# Tuning a nanobody against a Pseudomonas methyltransferase-related protein

The target is the methylated-DNA-protein-cysteine methyltransferase related protein from Pseudomonas panipatensis: MCQRPSPSAPSAPDRQSQQMRREAIYLALSQVPQGFVVSYGELAALAGLGRAARLVGRILGQLPEDSRLPWHRVIAAGGRISLPLGSPSGDEQRARLRAEGVRIHNDRVDIRRHGWLSNQLS

The starting nanobody: QVQLVESGGGLVQAGDSLTLSCAASGRTDSIEAMGWFRQHPGKEREFVASIDWFDGYTYYADSVKGRFTISRDDVKNMVYLQMNSLKPEDTAVYYCAADTEGSYYMGPEFFDYWGQGTQVTVSS

Predicted structure:
Amino acid sequence: MCQRPSPSAPSAPDRQSQQMRREAIYLALSQVPQGFVVSYGELAALAGLGRAARLVGRILGQLPEDSRLPWHRVIAAGGRISLPLGSPSGDEQRARLRAEGVRIHNDRVDIRRHGWLSNQLS
Amino acid sequence: QVQLVESGGGLVQAGDSLTLSCAASGRTDSIEAMGWFRQHPGKEREFVASIDWFDGYTYYADSVKGRFTISRDDVKNMVYLQMNSLKPEDTAVYYCAADTEGSYYMGPEFFDYWGQGTQVTVSS
């Protein structure tokens, strides 16, 4: 059974799948509590997506400026803050994390103290 | 650990096309993205193009957009760079790189495995 009309543009099922993945990421992100962080890869796993850390980063980069989702709680592997110091988003992320009591030292978050999943498992 | 092997470099004339290939082996199930960087003499490596493994989304440097196309074969773990309308300023060593840590950003510090490099020389 062949349903393919156009190969160059997303079909309605593809758009629906992309929207479902976005919503899963948003739901997972909304659950990260104040004072804790997750990595892009951990958030992808929480959203049920497997190894999709780069998709998470792309989706979070598309959030509107007035989003209430706690995007600032998402960091790179090993606790690294990869948004540049001095950039508007990078400065905002660091300010929000510090206001939540998250320790940042040498541009890294202490994952033993603030990692959400590592603290759930221990 | 991932091993990357480039091929397809060479000497071509301005306006020519060339296709680079990169074969990945080892723990390829850990790959989040693969891409291409290039290094001009005396300069730092610069980003050329990358492709995310989950959904095939592509990124291009402004200097190559419209002329270069990255593609992949995720069954064979191959990445290709089709380079069209080559210019003398495209002359560089081209490196294949892989990101297995899941970093979103495209700087060379975010890619953890590298090939040996292949020389592309475009004569005027």

The site is largely helical and rich in arginine, notably target R51, R54 and R58. The nanobody reaches it with all three binding loops, CDR1, CDR2 and CDR3. Numbering runs sequentially along each chain, without an antibody scheme.

Each candidate makes two substitutions in the parent sequence, the best nanobody so far. All structures and binding changes are computed, and none has been checked by experiment.

## Candidate 1: A33->F and T100->W

Is there room for aromatic rings in CDR1 and CDR3?

Prediction: The calculation strongly disfavors the pair. In the parent, A33 rests against target R54 and the T100 backbone hydrogen-bonds to target R51. The variant cannot be placed reliably, so crowding is only a plausible explanation.

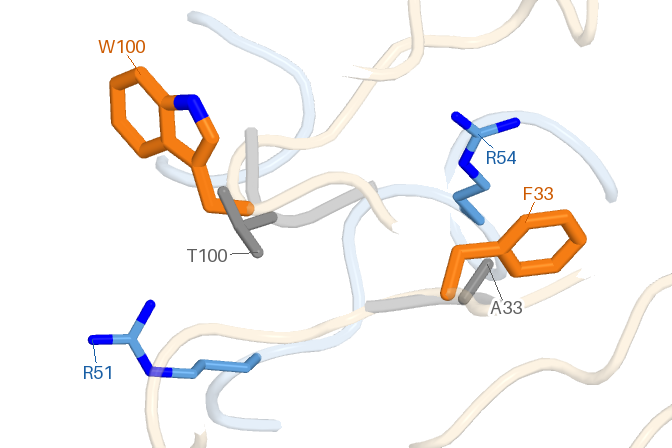
A33->F and T100->W beside target R51 and R54, with old side chains gray, new ones orange and target residues blue. Dashes in these pictures mark polar contacts in a single prediction; the description keeps to bonds found in a majority of the models.

## Candidate 2: Y57->G and T100->I

What about glycine in CDR2 and isoleucine in CDR3?

Prediction: Predicted affinity falls sharply, and no dependable binding mode emerges. Glycine removes the ring that lies against target R58, while isoleucine might disturb the backbone hydrogen bond from binder position 100 to target R51.

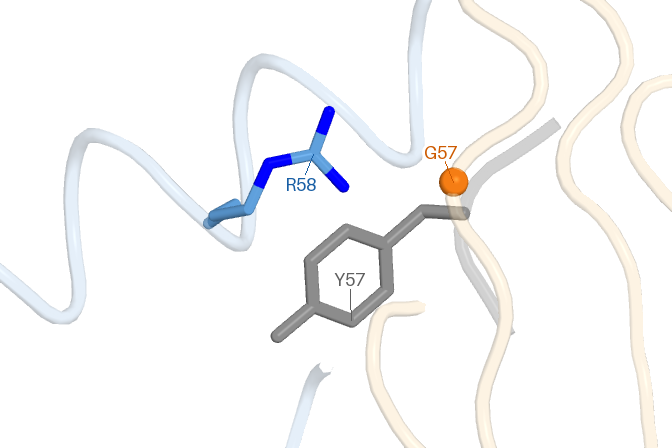
Y57->G beside target R58.

## Candidate 3: F54->K and D55->Y

How does CDR2 respond to lysine and tyrosine?

Prediction: The pair is predicted to be severely damaging. Binder F54 normally nestles against target R21, A52 and L55, and binder D55 forms a salt bridge with target R58. The new geometry is uncertain, but adding positive charge while removing an acid probably suits these arginines poorly.

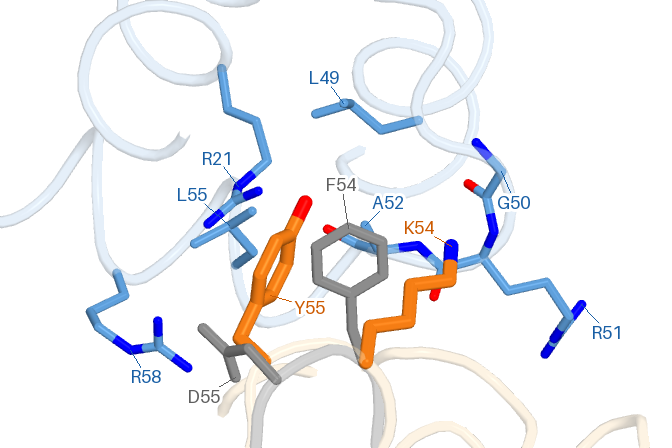
F54->K and D55->Y, overlaid on the parent's pose, near target R21, A52, L55 and R58.

## Candidate 4: Y104->Q and F110->V

What happens when CDR3 gives up two rings?

Prediction: Predicted affinity rises, and this becomes the parent sequence. Where Y104 leaned on target G57 and R58, Q104 hydrogen-bonds to target Y40 through both backbone and side chain and fits against G57, L60, G61 and L83. V110 largely gives up phenylalanine's contacts with target R80 and S82. The flexible amide may outweigh that loss, though neither substitution is tested alone.

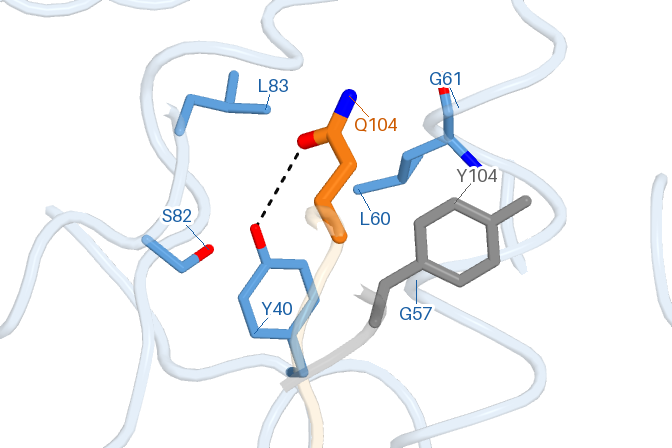
Y104->Q among target Y40, G57, L60, G61 and L83, with the old binder overlaid on the new pose.

## Candidate 5: Y57->L and Y59->D

Can leucine and aspartate replace two CDR2 tyrosines?

Prediction: The changes are predicted to destabilize the complex. L57 still lies against target R58, but D59 loses tyrosine's hydrogen bond to it and finds no lasting partner. Aspartate's charge is complementary, yet its side chain may be too short to reach.

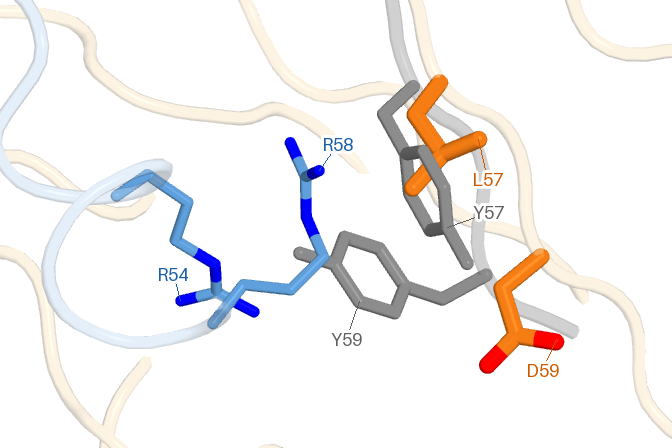
Y57->L and Y59->D near target R54 and R58.

## Candidate 6: D52->N and S103->R

What follows from an amide in CDR2 and arginine in CDR3?

Prediction: Computed affinity drops steeply, with no trustworthy pose. Asparagine lacks the charge behind D52's salt bridges to target R54 and R58. S103 only skims the target, and arginine there could add both crowding and repulsion.

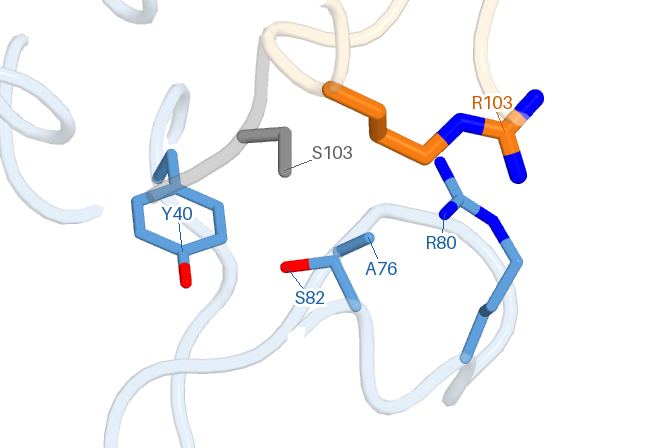
S103->R, overlaid on the parent's pose, near target Y40, A76, R80 and S82.

## Candidate 7: D29->N and D52->S

What if an aspartate each in CDR1 and CDR2 turns neutral?

Prediction: This candidate is disfavored by the calculation. N29 keeps the backbone hydrogen bond to target R51, whereas S52 loses the salt bridges to target R54 and R58, the likelier cost. New backbone hydrogen bonds from binder S103 and Y105 to R54 apparently do not compensate.

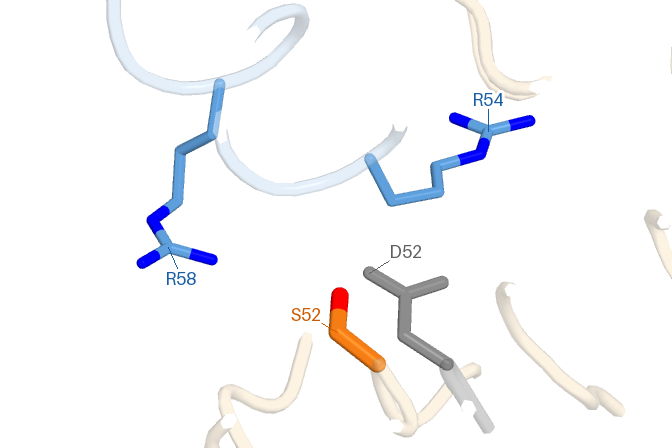
D52->S beside target R54 and R58.

## Candidate 8: F54->D and Q104->V

How do aspartate in CDR2 and valine in CDR3 fare?

Prediction: Together they are predicted to be highly damaging, and the binder's placement is unresolved. Aspartate removes the ring that meets target R21, A52 and L55, and valine cannot reproduce glutamine's side-chain hydrogen bond to target Y40. Either loss could matter.

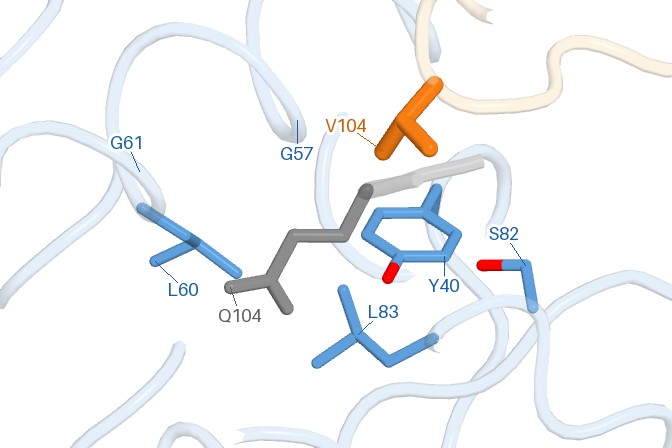
Q104->V among target Y40, G57, L60, G61 and L83.

## Candidate 9: D52->E and S103->L

What does a longer CDR2 acid do alongside leucine in CDR3?

Prediction: Modelled affinity falls. In a shifted pose, E52 keeps the salt bridge to target R54 but not to R58, and L103 merely grazes target A76. Binder Q104 also loses its side-chain hydrogen bond and packing with target Y40, so the cost may be spread across loops.

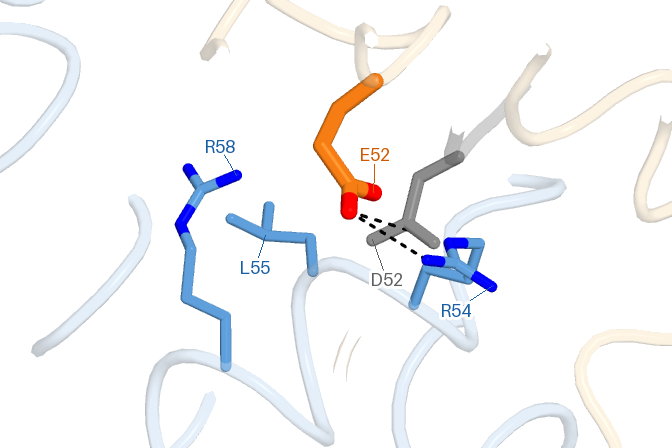
D52->E near target R54, L55 and R58.

## Candidate 10: D99->T and G102->P

Does CDR3 accept threonine and proline?

Prediction: The pair is predicted to be damaging. P102 sits more closely against target A53 and R54 than glycine does, but T99 forfeits the salt bridge to R54. The added packing may be worth less than the lost charge, or proline may constrain the loop.

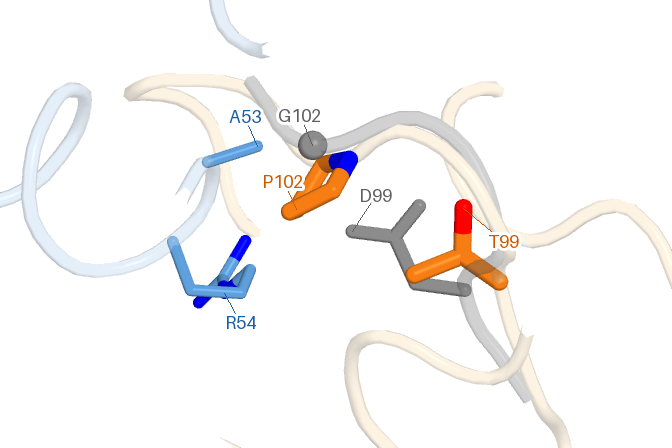
D99->T and G102->P beside target A53 and R54.

## Candidate 11: D55->E and D99->Q

Can longer side chains replace aspartates in CDR2 and CDR3?

Prediction: The calculation heavily disfavors them and settles on no convincing arrangement. Glutamine cannot maintain D99's salt bridge to target R54. Glutamate keeps the charge with which D55 engages target R58, but may misplace it.

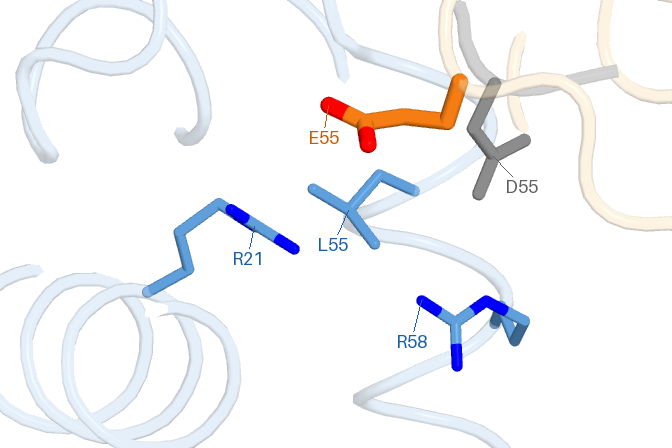
D55->E near target R21, L55 and R58.

## Candidate 12: S30->D and D55->E

What if that CDR2 glutamate comes with a new CDR1 acid?

Prediction: The complex is predicted to be greatly destabilized. S30 only brushes target R51 in the parent, and the variant's structure is too uncertain to explain the result. D55->E appears in both this candidate and the previous one, which suggests, without proof, that the bridge to target R58 depends on side-chain length.

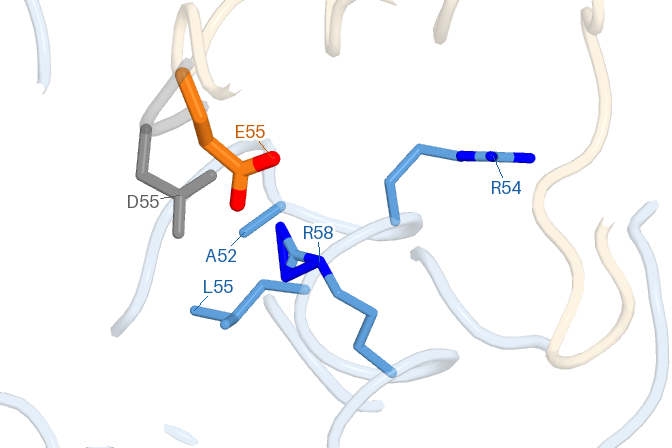
D55->E near target A52, R54, L55 and R58.

## Candidate 13: D52->T and G102->T

How does threonine serve in both CDR2 and CDR3?

Prediction: Predicted affinity falls a long way, and no reliable complex is found. T52 lacks the charge that pairs with target R54 and R58. At binder position 102, a branched side chain may crowd target A53 and R54, which glycine touches only lightly.

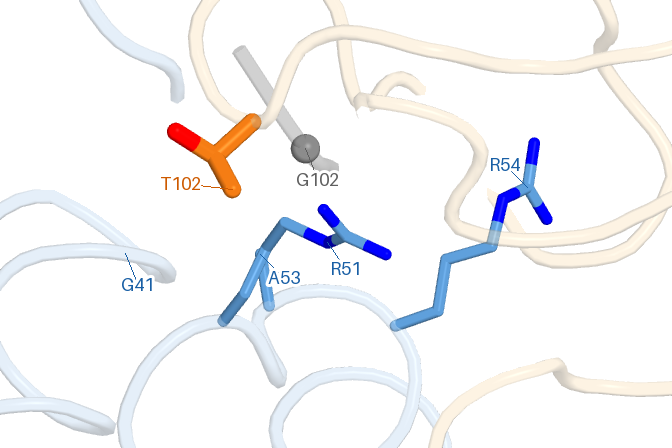
G102->T near target G41, R51, A53 and R54.

## Candidate 14: E32->K and Y59->T

What comes of reversing a CDR1 charge and shortening a CDR2 side chain?

Prediction: The combination is strongly disfavored by the calculation, leaving the pose in doubt. Parent E32 lies along target R51, A53 and R54 and hydrogen-bonds to the backbone of the latter two. Lysine cannot accept such bonds and probably repels the arginines, while T59 may fall short of target R58.

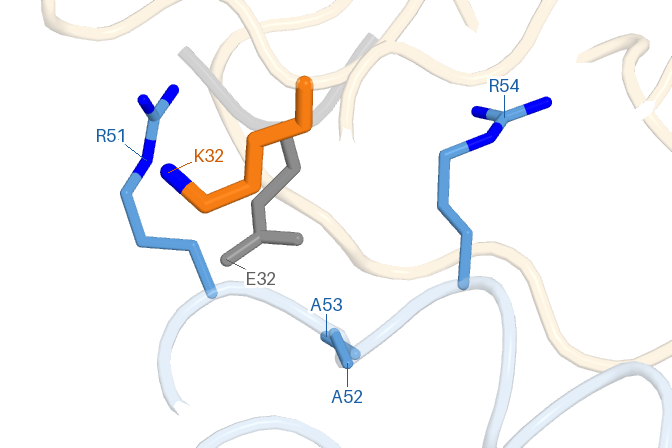
E32->K beside target R51, A52, A53 and R54.

## Candidate 15: Y105->G and F111->Y

What if CDR3 loses a ring and gains a hydroxyl further along?

Prediction: The pair is predicted to be advantageous and joins the parent sequence. G105 gives up tyrosine's contacts with target S82 and P84, and Y111 just reaches target R54, where phenylalanine had no steady partner. The pose shifts, bringing binder F54 against target L49 and binder D99 against target R54. Glycine's flexibility may allow this, but the substituted residues' own contacts do not explain the gain.

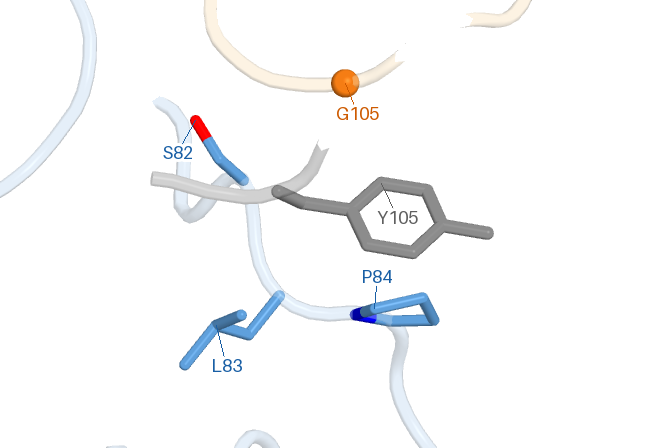
Y105->G near target S82, L83 and P84.

## Candidate 16: D52->E and V110->Y

How does glutamate in CDR2 combine with tyrosine in CDR3?

Prediction: They are predicted to stabilize the complex, and both are carried forward. E52 stays against target R54 but keeps a salt bridge only to R58, while Y110, like valine, hardly meets the target. As the pose shifts, binder E32 gains hydrogen bonds to the backbone of target A52 and R54, a possible source of the benefit. The contrast with candidate 9 suggests that the effect of D52->E depends on the surrounding sequence.

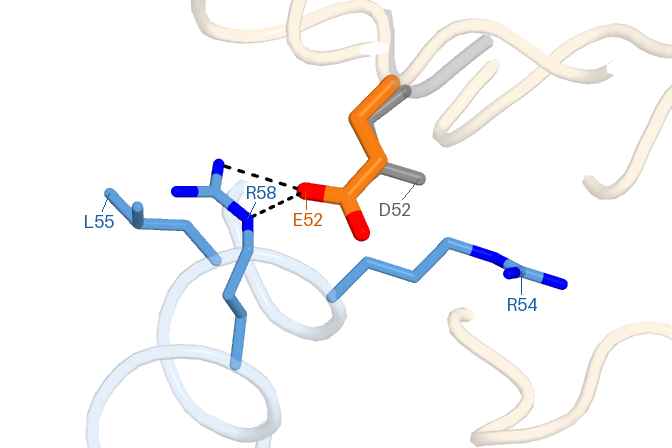
D52->E beside target R54, L55 and R58.

## Candidate 17: Y59->D and Q104->N

What do aspartate in CDR2 and a shorter CDR3 amide bring?

Prediction: Computed affinity falls markedly. N104 still touches target Y40 but lacks glutamine's hydrogen bond to the target A53 backbone, and D59 loses tyrosine's faint contact with target R58. The binder also moves, breaking E32's bonds to the backbone of target A52 and R54, which may compound the loss.

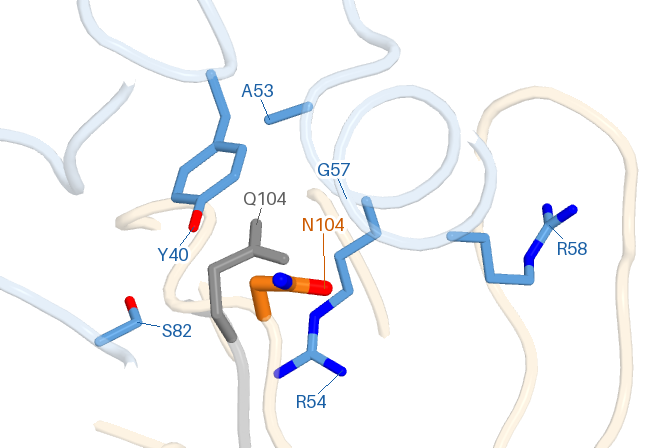
Q104->N among target Y40, A53, R54, G57, R58 and S82.

## The final design

Candidate 16 is the best overall: QVQLVESGGGLVQAGDSLTLSCAASGRTDSIEAMGWFRQHPGKEREFVASIEWFDGYTYYADSVKGRFTISRDDVKNMVYLQMNSLKPEDTAVYYCAADTEGSQGMGPEYYDYWGQGTQVTVSS

It differs from the start by D52->E, Y104->Q, Y105->G, F110->Y and F111->Y. The calculation favors it far above the starting nanobody, with moderate confidence in the modelled interface.

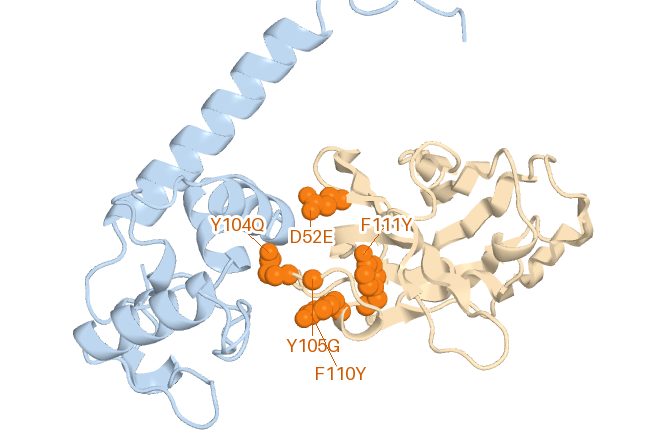
The final complex, with the target pale blue, the binder pale orange and side chains that differ from the start as orange spheres.

## What this target wants

The predictions favor well-placed acids around the target's arginines. Binder E52 and D55 pair with target R58, binder D99 pairs with target R54, and binder E32 hydrogen-bonds to the target backbone from A52 to R54. Binder position 52 can take aspartate or, in a suitable context, glutamate, while the favored designs all keep aspartate at 55 and 99.

Around those charges, they retain a small A33 against target R54, an aromatic F54 against target R21, L49, A52 and L55, and Y57 along target R58. In CDR3, they favor glutamine at 104 beside target Y40 and S82, flanked by small residues, S103 and G105, whose backbones hydrogen-bond to target R54.

The calculations argue against adding positive charge, neutralizing the interface acids, or adding bulk at binder positions 33, 100, 102 and 103. Extra negative charge is no shortcut, since candidates with a new aspartate at 30, 54 or 59 are all disfavored. Because every substitution comes with a partner, these single-position preferences remain inferences.